User: What is the target here?

Model: It is an arsenate reductase from the Terrabacteria group of bacteria, paired with a 71-residue minibinder.

User: These are the starting sequences.

Target: MKRVAFICVHNSCRSQMAEAFGRILGLGVMEAYSAGTETRPAINQDAVRIMKEIGVDMELLQKPKLLEDIPAVDIVVTMGCNVSCPLLPCQHREDWGLDDPSGKSDEEFRVVRNLIQAKMKDLLRRLESGAV

Binder: MTAKEFIKKFKKRLKEPGVDPEKLGRDMRKEILQSGFSKKEIIKILRELSKDMKGEAREAFKKFAELLEEN

In silico complex, binder last:
């Protein structure tokens, strides 16, 4: 089973939502992790609320973490924040190019949430087929 | 623990005097995610337990099941 790390600067919003989708939609397919280079003390509360709209409570199992707090992973996915992580060796890297919804409207959060879900479904399909 | 045993355990806990159903619902979702159950087993558990729940906990279980069913 592949280990996948979702990375942004603060590990408070986009990467947390990605970890949640990876854990839930990736059951039996991936182990999902997330981290940042400059953590915040808590997950973005707008992100928490927006994920609860679809039955996901990220705070049950997740918190902001530094890169050093996660295990070695097979795949690194960056959220569109320009995080250069040459110290994160992995077999595959990709960037999802997501806008940062922090400080914006609930609709902006929903757009980003839905994009993450779509990108996750594509990643899972590629993992199951062996393309990654 | 089987999905049937999990369902039976939590149905009993929901009926206990003085239980906080919202806190128990959050605890159950956490336990489900840490259980090692398959996607199909989790959907079954969520659907069966939601029948005995109310309010925000019920909606959270239903929405979580819908998310899994659609993906």
């Amino acid at each position: 089973m592949k280990r996948v790390a979702f990375i942004c600067v603060h590990n408070s919003c986009r990467s947390q939502m990605a970890e949640a989708f990876g854990r839930i939609l990736g059951l039996g397919v991936m182990e999902a992790y997330s981290a940042g280079t400059e953590t915040r003390p808590a997950i973005n509360q707008d992100a928490v609320r927006i994920m609860k709209e679809i039955g996901v409570d990220m705070e049950l199992l997740q918190k902001p973490k530094l890169l050093e707090d996660i295990p070695a992973v097979d795949i690194v996915v960056t959220m569109g924040c320009n995080v250069s992580c040459p110290l994160l060796p992995c077999q595959h890297r990709e960037d999802w190019g997501l806008d940062d919804p922090s400080g914006k409207s609930d609709e902006e959060f929903r757009v980003v949430r839905n994009l993450i879900q779509a990108k996750m479904k594509d990643l899972l399909r590629r993992l199951e087929s062996g393309a990654v | 623990m089987t999905a049937k045993e999990f369902i039976k355990k939590f149905k009993k806990r929901l009926k206990e005097p003085g239980v906080d159903p919202e806190k128990l619902g959050r605890d159950m979702r956490k336990e489900i995610l840490q259980s090692g159950f398959s996607k199909k087993e989790i959907i079954k558990i969520l659907r069966e337990l939601s029948k005995d729940m109310k309010g925000e906990a019920r909606e959270a279980f239903k929405k979580f099941a819908e998310l899994l069913e659609e993906n």

Where do they meet?

Model: On a largely hydrophobic patch of the target. The binder's second helix lies against target Leu60 and Leu61, its fourth helix meets Ile24, Leu25 and Ile54, and its tail reaches Gln117 and Lys121. Every structure and outcome here is computed, not measured in an assay.

User: Binder Asn71 touches target Leu25 and Lys121 and hydrogen-bonds to Gln117. Does Asn71 to Tyr strengthen the predicted hold?

Model: No, predicted binding gets weaker. Tyrosine keeps Leu25 and Lys121, reaches Leu124, and trades the Gln117 bond for bonds to Glu128 and the Arg125 backbone. Binder Glu70 also gains a hydrogen bond to Gln117 and a salt bridge with Lys121. These extra contacts don't explain the decline.

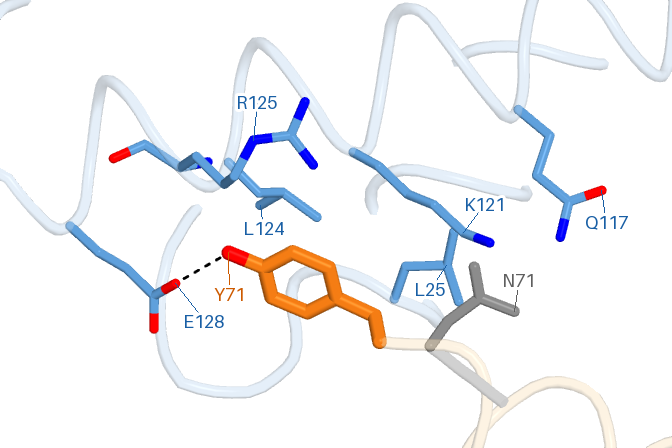
Asn71 to Tyr near target Leu25, Gln117, Lys121 and Glu128, with the old side chain gray, the new one orange and target residues blue. Throughout, dashed lines are the polar contacts of just the one model drawn; some don't hold up in repeat predictions, and the text doesn't count them.

User: Binder Lys63, in the fourth helix, rests against target Ile54. Is Lys63 to Tyr bad news for binding?

Model: Yes, predicted binding suffers badly. The variant cannot be placed reliably on the target, so its contacts are unknown. A rigid ring may fit poorly where a flexible chain lay.

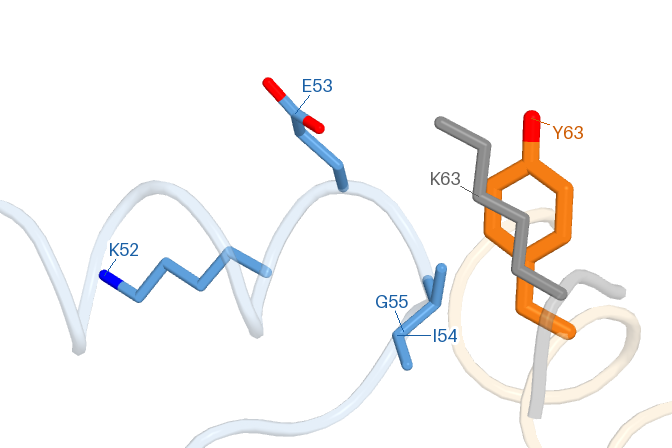
Lys63 to Tyr, with target Lys52, Glu53, Ile54 and Gly55.

User: Next door, binder Phe64 contacts target Ile24. With Phe64 to Gln, is binding stronger or weaker?

Model: Weaker, by prediction. Glutamine only grazes Ile24, Ile54 and Gly55, although binder Ile42 gains contact with target Leu27. A polar amide is probably a poor partner for this greasy surface.

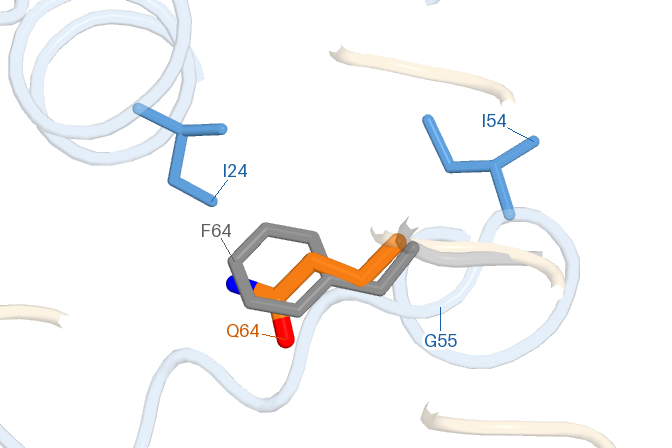
Phe64 to Gln, with target Ile24, Ile54 and Gly55.

User: Might Phe64 to Leu, at that same contact with Ile24, be expected to bind more poorly?

Model: No, it should bind better, and it becomes the best design so far. Leucine keeps the Ile24 contact, and binder Ile42 again meets Leu27. Since glutamine brings that second contact too, leucine's advantage over it probably lies in staying hydrophobic.

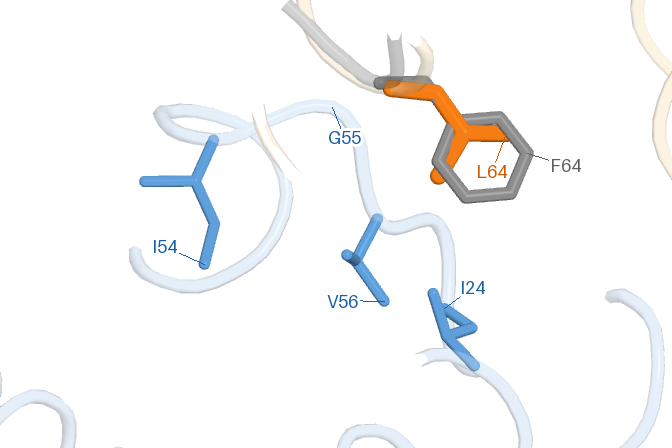
Phe64 to Leu, with target Ile24, Ile54, Gly55 and Val56.

User: Binder Lys4, in the first helix, has no lasting target contact. Does the Lys4 to Glu variant lose affinity?

Model: No, predicted affinity is preserved, and the mutation is not kept. Glutamate also stays clear of the target, so the charge reversal is probably too distant to matter.

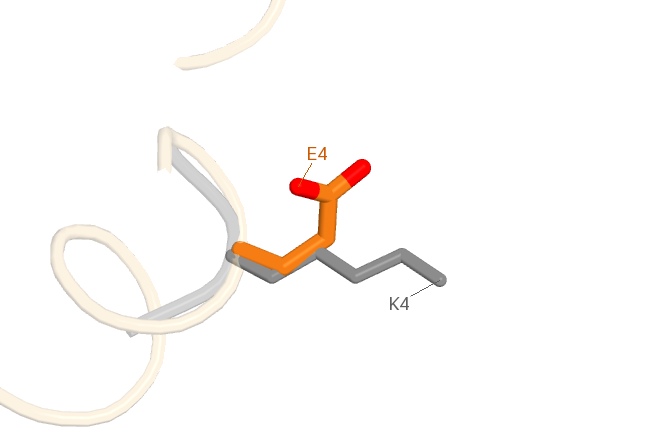
Lys4 to Glu, with no target residue near enough to draw.

User: Binder Gly25, in the second helix, is also off the interface. How does Gly25 to Arg affect recognition?

Model: Modelled recognition suffers. Arginine finds no stable partner on the target, so contacts offer no explanation. Its bulk might disturb the binder's own packing.

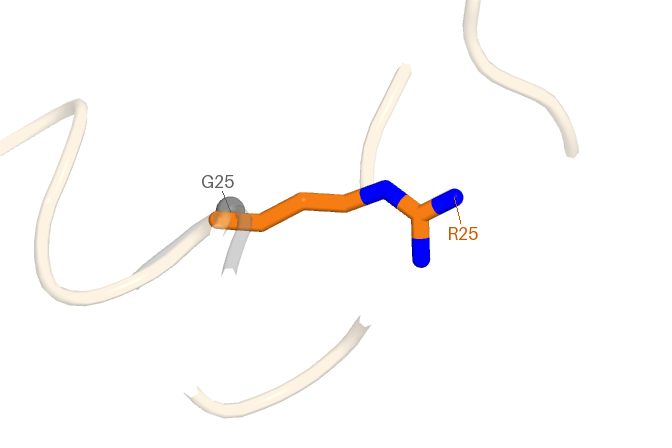
Gly25 to Arg, with no target residue near enough to draw.

User: Further along that helix, binder Ile32 makes no regular target contact. Does Ile32 to Leu strengthen the hold?

Model: No, computed binding stays roughly where it was, so isoleucine remains. Leucine doesn't engage the target either, and a new contact between binder Leu33 and target Ile24 brings no clear benefit.

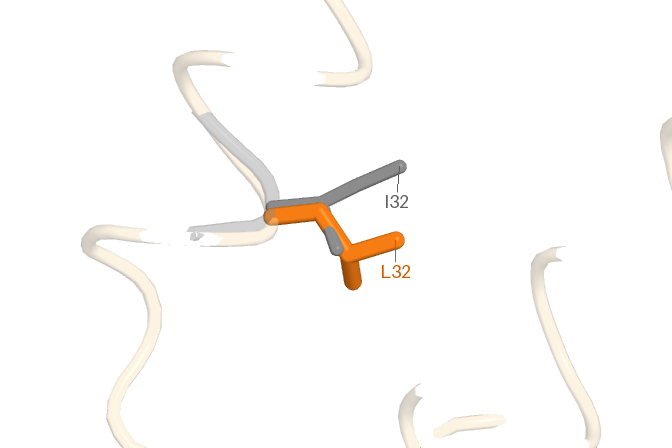
Ile32 to Leu, with no target residue near enough to draw.

User: In the best design so far, binder Lys63 just skims target Lys52, Glu53, Ile54 and Gly55. Is Lys63 to His bad news?

Model: Yes, binding is predicted to suffer. Histidine settles against Ile54 and hydrogen-bonds to the Glu53 backbone, while binder Leu33 reaches Ile24, none of which accounts for a loss. Like tyrosine, it may lack the flexibility or dependable positive charge that suits this spot near acidic Glu53.

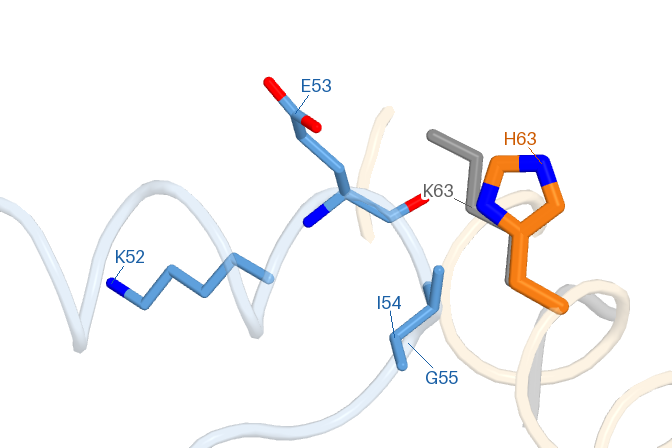
Lys63 to His, with target Lys52, Glu53, Ile54 and Gly55.

User: Binder Ile42, in the third helix, now leans on target Leu27. Which word fits Ile42 to Arg, stronger or weaker?

Model: Stronger, in the prediction, and it joins Leu64 in the best design so far. Arginine keeps the Leu27 contact, and binder Leu64 now meets Gly55 too. Arginine's long hydrocarbon stem can plausibly cover a leucine while its charged tip stays in water.

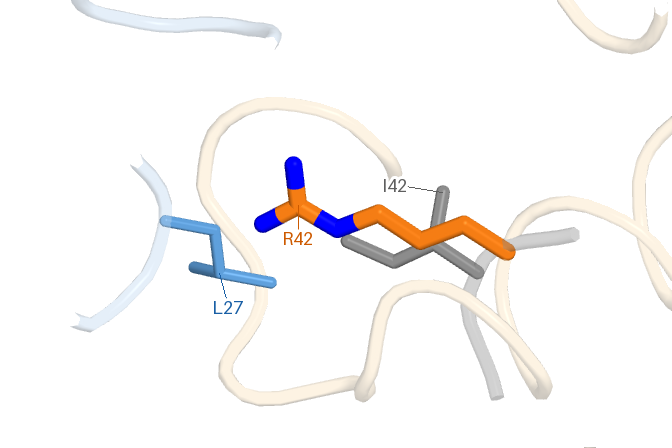
Ile42 to Arg, with target Leu27.

User: Binder Arg29, in the second helix, only brushes target Asp57 and Leu60. Might Arg29 to Met bind more poorly?

Model: No, it is expected to bind better, and Met29 is carried forward. Methionine nestles against Leu60. A flexible, nonpolar chain seems to gain more there than arginine gets from being near acidic Asp57.

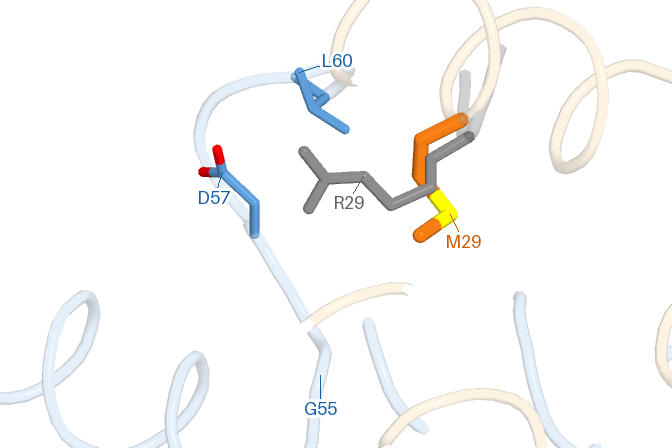
Arg29 to Met, with target Gly55, Asp57 and Leu60.

User: Its neighbour, binder Lys30, lies against target Leu61. Does the Lys30 to Leu variant lose affinity?

Model: Yes, computed affinity is lost. Leucine touches the same Leu61, so the contacts leave the cause open. Lysine may already supply enough nonpolar surface while tolerating water better.

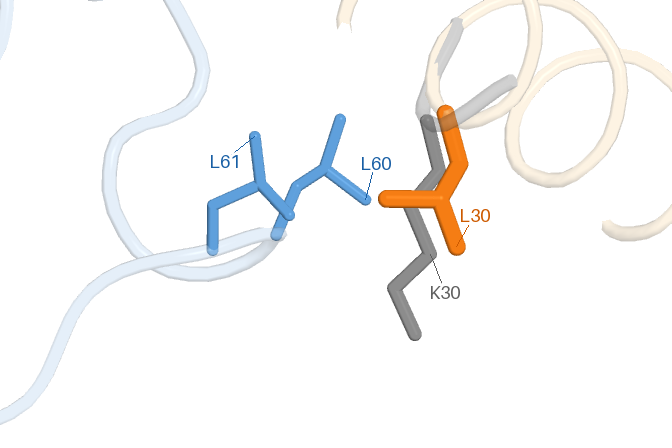
Lys30 to Leu, with target Leu60 and Leu61.

User: Binder Glu70, ending the fourth helix, makes glancing contact with target Lys121. What does Glu70 to Asp do to recognition?

Model: Predicted recognition looks essentially the same, and Glu70 stays. Aspartate is equally marginal, and binder Asn71 loses its contact with Lys121, suggesting this edge contributes little.

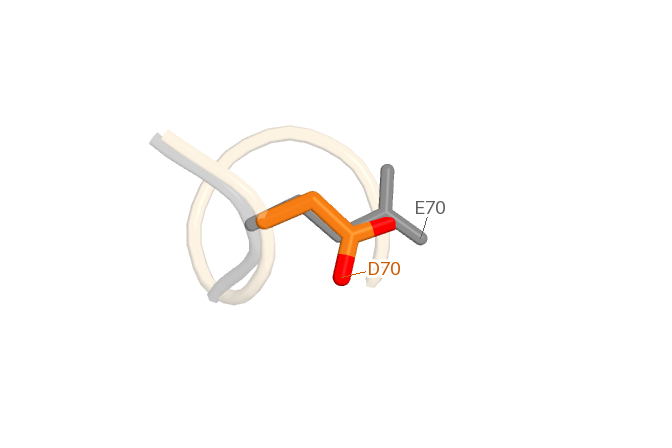
Glu70 to Asp, with no target residue near enough to draw.

User: Binder Arg42 covers target Leu27. Does Arg42 to Asn strengthen the hold?

Model: No, modelled binding gets much weaker. Asparagine scarcely reaches Leu27, and binder Leu64 loses Gly55. It is probably too short and polar to provide the nonpolar surface that isoleucine and arginine offer.

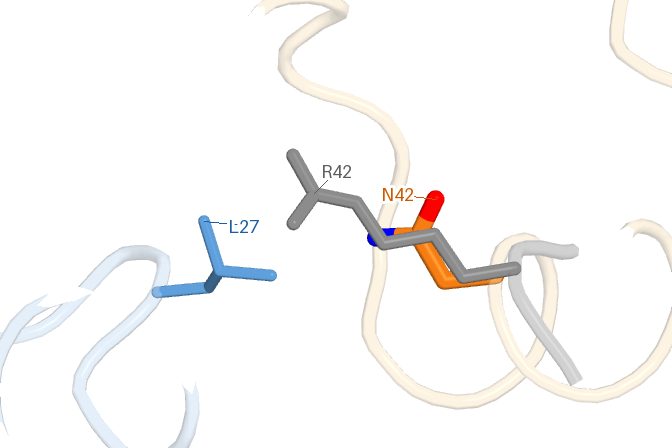
Arg42 to Asn, with target Leu27.

User: Binder Asn71 still touches target Leu25 and Lys121 and bonds to Gln117. Is Asn71 to Gly bad news?

Model: No, the prediction is neutral, and Asn71 is retained. Glycine gives up those interactions but hydrogen-bonds to Lys121 through its backbone. Binder Leu67 picks up Leu25, while Leu64 loses Gly55. The tail apparently needs no side chain, though tyrosine suggests bulk can hurt.

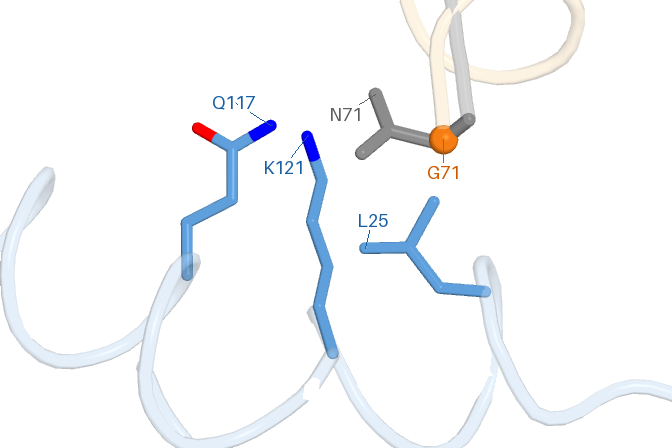
Asn71 to Gly, with target Leu25, Gln117 and Lys121.

User: Binder Ala60 sits in the fourth helix, just within reach of target Gly55. Is binding with Ala60 to Thr stronger or weaker?

Model: Neither; it is predicted to be about equal, so alanine stays. Threonine makes fuller contact with Gly55, but a glycine probably offers little surface to bury.

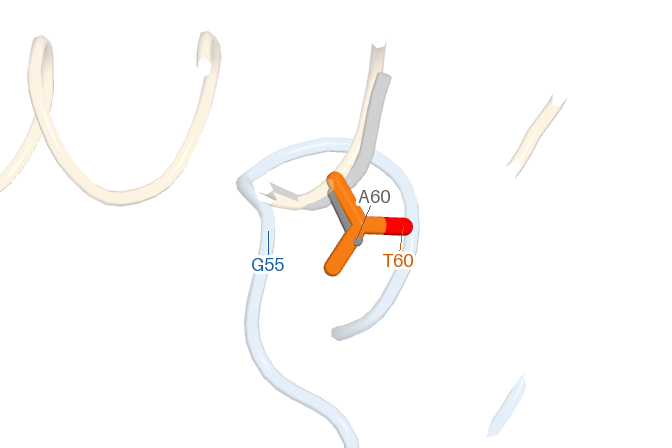
Ala60 to Thr, with target Gly55.

User: Binder Leu67, in the same helix, presses on target Ile54. Might Leu67 to Phe bind more poorly?

Model: No, binding should be similar, and leucine is kept. The ring spreads over target Phe21, Ile24, Leu25, Ile54 and Gln117, but binder Leu64 loses Ile24 and Asn71 loses Leu25. It seems to take over its neighbours' contacts with little net gain.

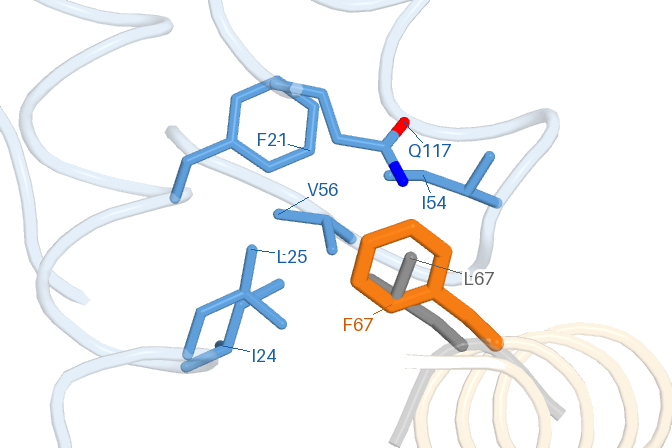
Leu67 to Phe, with target Phe21, Ile24, Leu25, Ile54, Val56 and Gln117.

User: Binder Leu64 contacts target Ile24 and Gly55. Does reverting Leu64 to Phe lose affinity?

Model: No, predicted affinity is preserved, and Leu64 stays. Phenylalanine keeps both contacts and adds Val56. Leucine's earlier edge is not evident with Arg42 and Met29 present, so it may depend on context, with hydrophobic character the steadier requirement.

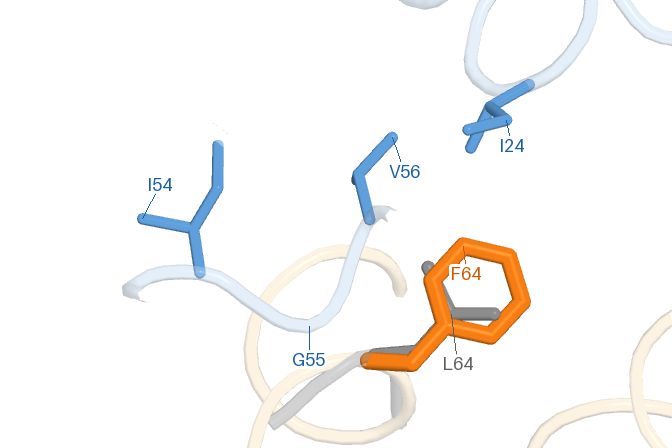
Leu64 to Phe, with target Ile24, Ile54, Gly55 and Val56.

User: Binder Ser38, in a loop, lightly touches target Leu27. How does Ser38 to Ile affect recognition?

Model: Computed recognition is essentially unchanged, and serine remains. Isoleucine also just grazes Leu27, so the position is probably too far out for its added bulk to help.

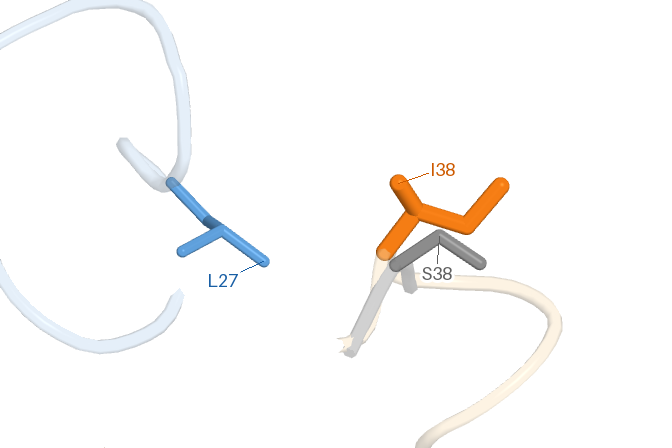
Ser38 to Ile, with target Leu27.

User: Which design comes out best overall?

Model: The one combining Phe64 to Leu, Ile42 to Arg and Arg29 to Met. It is predicted to bind far better than the start, with a confidently modelled interface.

Its sequence is: MTAKEFIKKFKKRLKEPGVDPEKLGRDMMKEILQSGFSKKERIKILRELSKDMKGEAREAFKKLAELLEEN

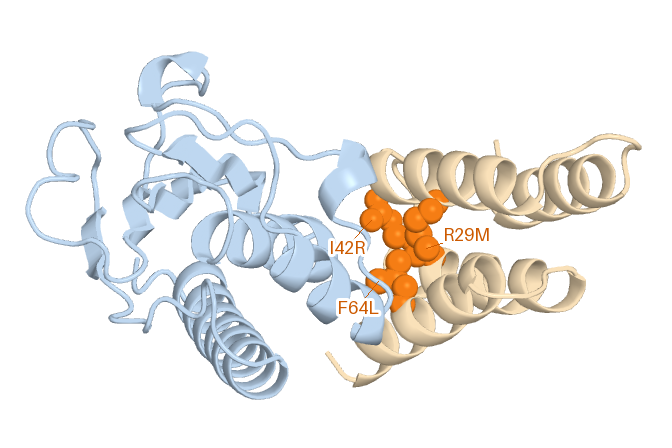
The final complex, with the target pale blue, the binder pale orange and the side chains that differ from the start as orange spheres.

User: So what does this target want from a binder?

Model: The predictions favor covering its exposed hydrophobic residues. Binder Arg26 and Met29 lie on target Leu60, while Lys30, Leu33 and Gln34 surround Leu61. Arg42 covers Leu27, Leu64 meets Ile24 and Gly55, and Lys63 and Leu67 rest on Ile54.

On the binder, they favor a flexible nonpolar chain at 29, a long chain with a hydrocarbon stem at 42, leucine or phenylalanine at 64 and 67, and lysine at 30 and 63. The tail reaches target Leu25, Gln117 and Lys121, but its side chain appears dispensable.

They argue against polar amides at 42 and 64, rings at 63, leucine at 30, arginine at 25 and tyrosine at 71. Extra contacts alone are no guide to better predicted binding.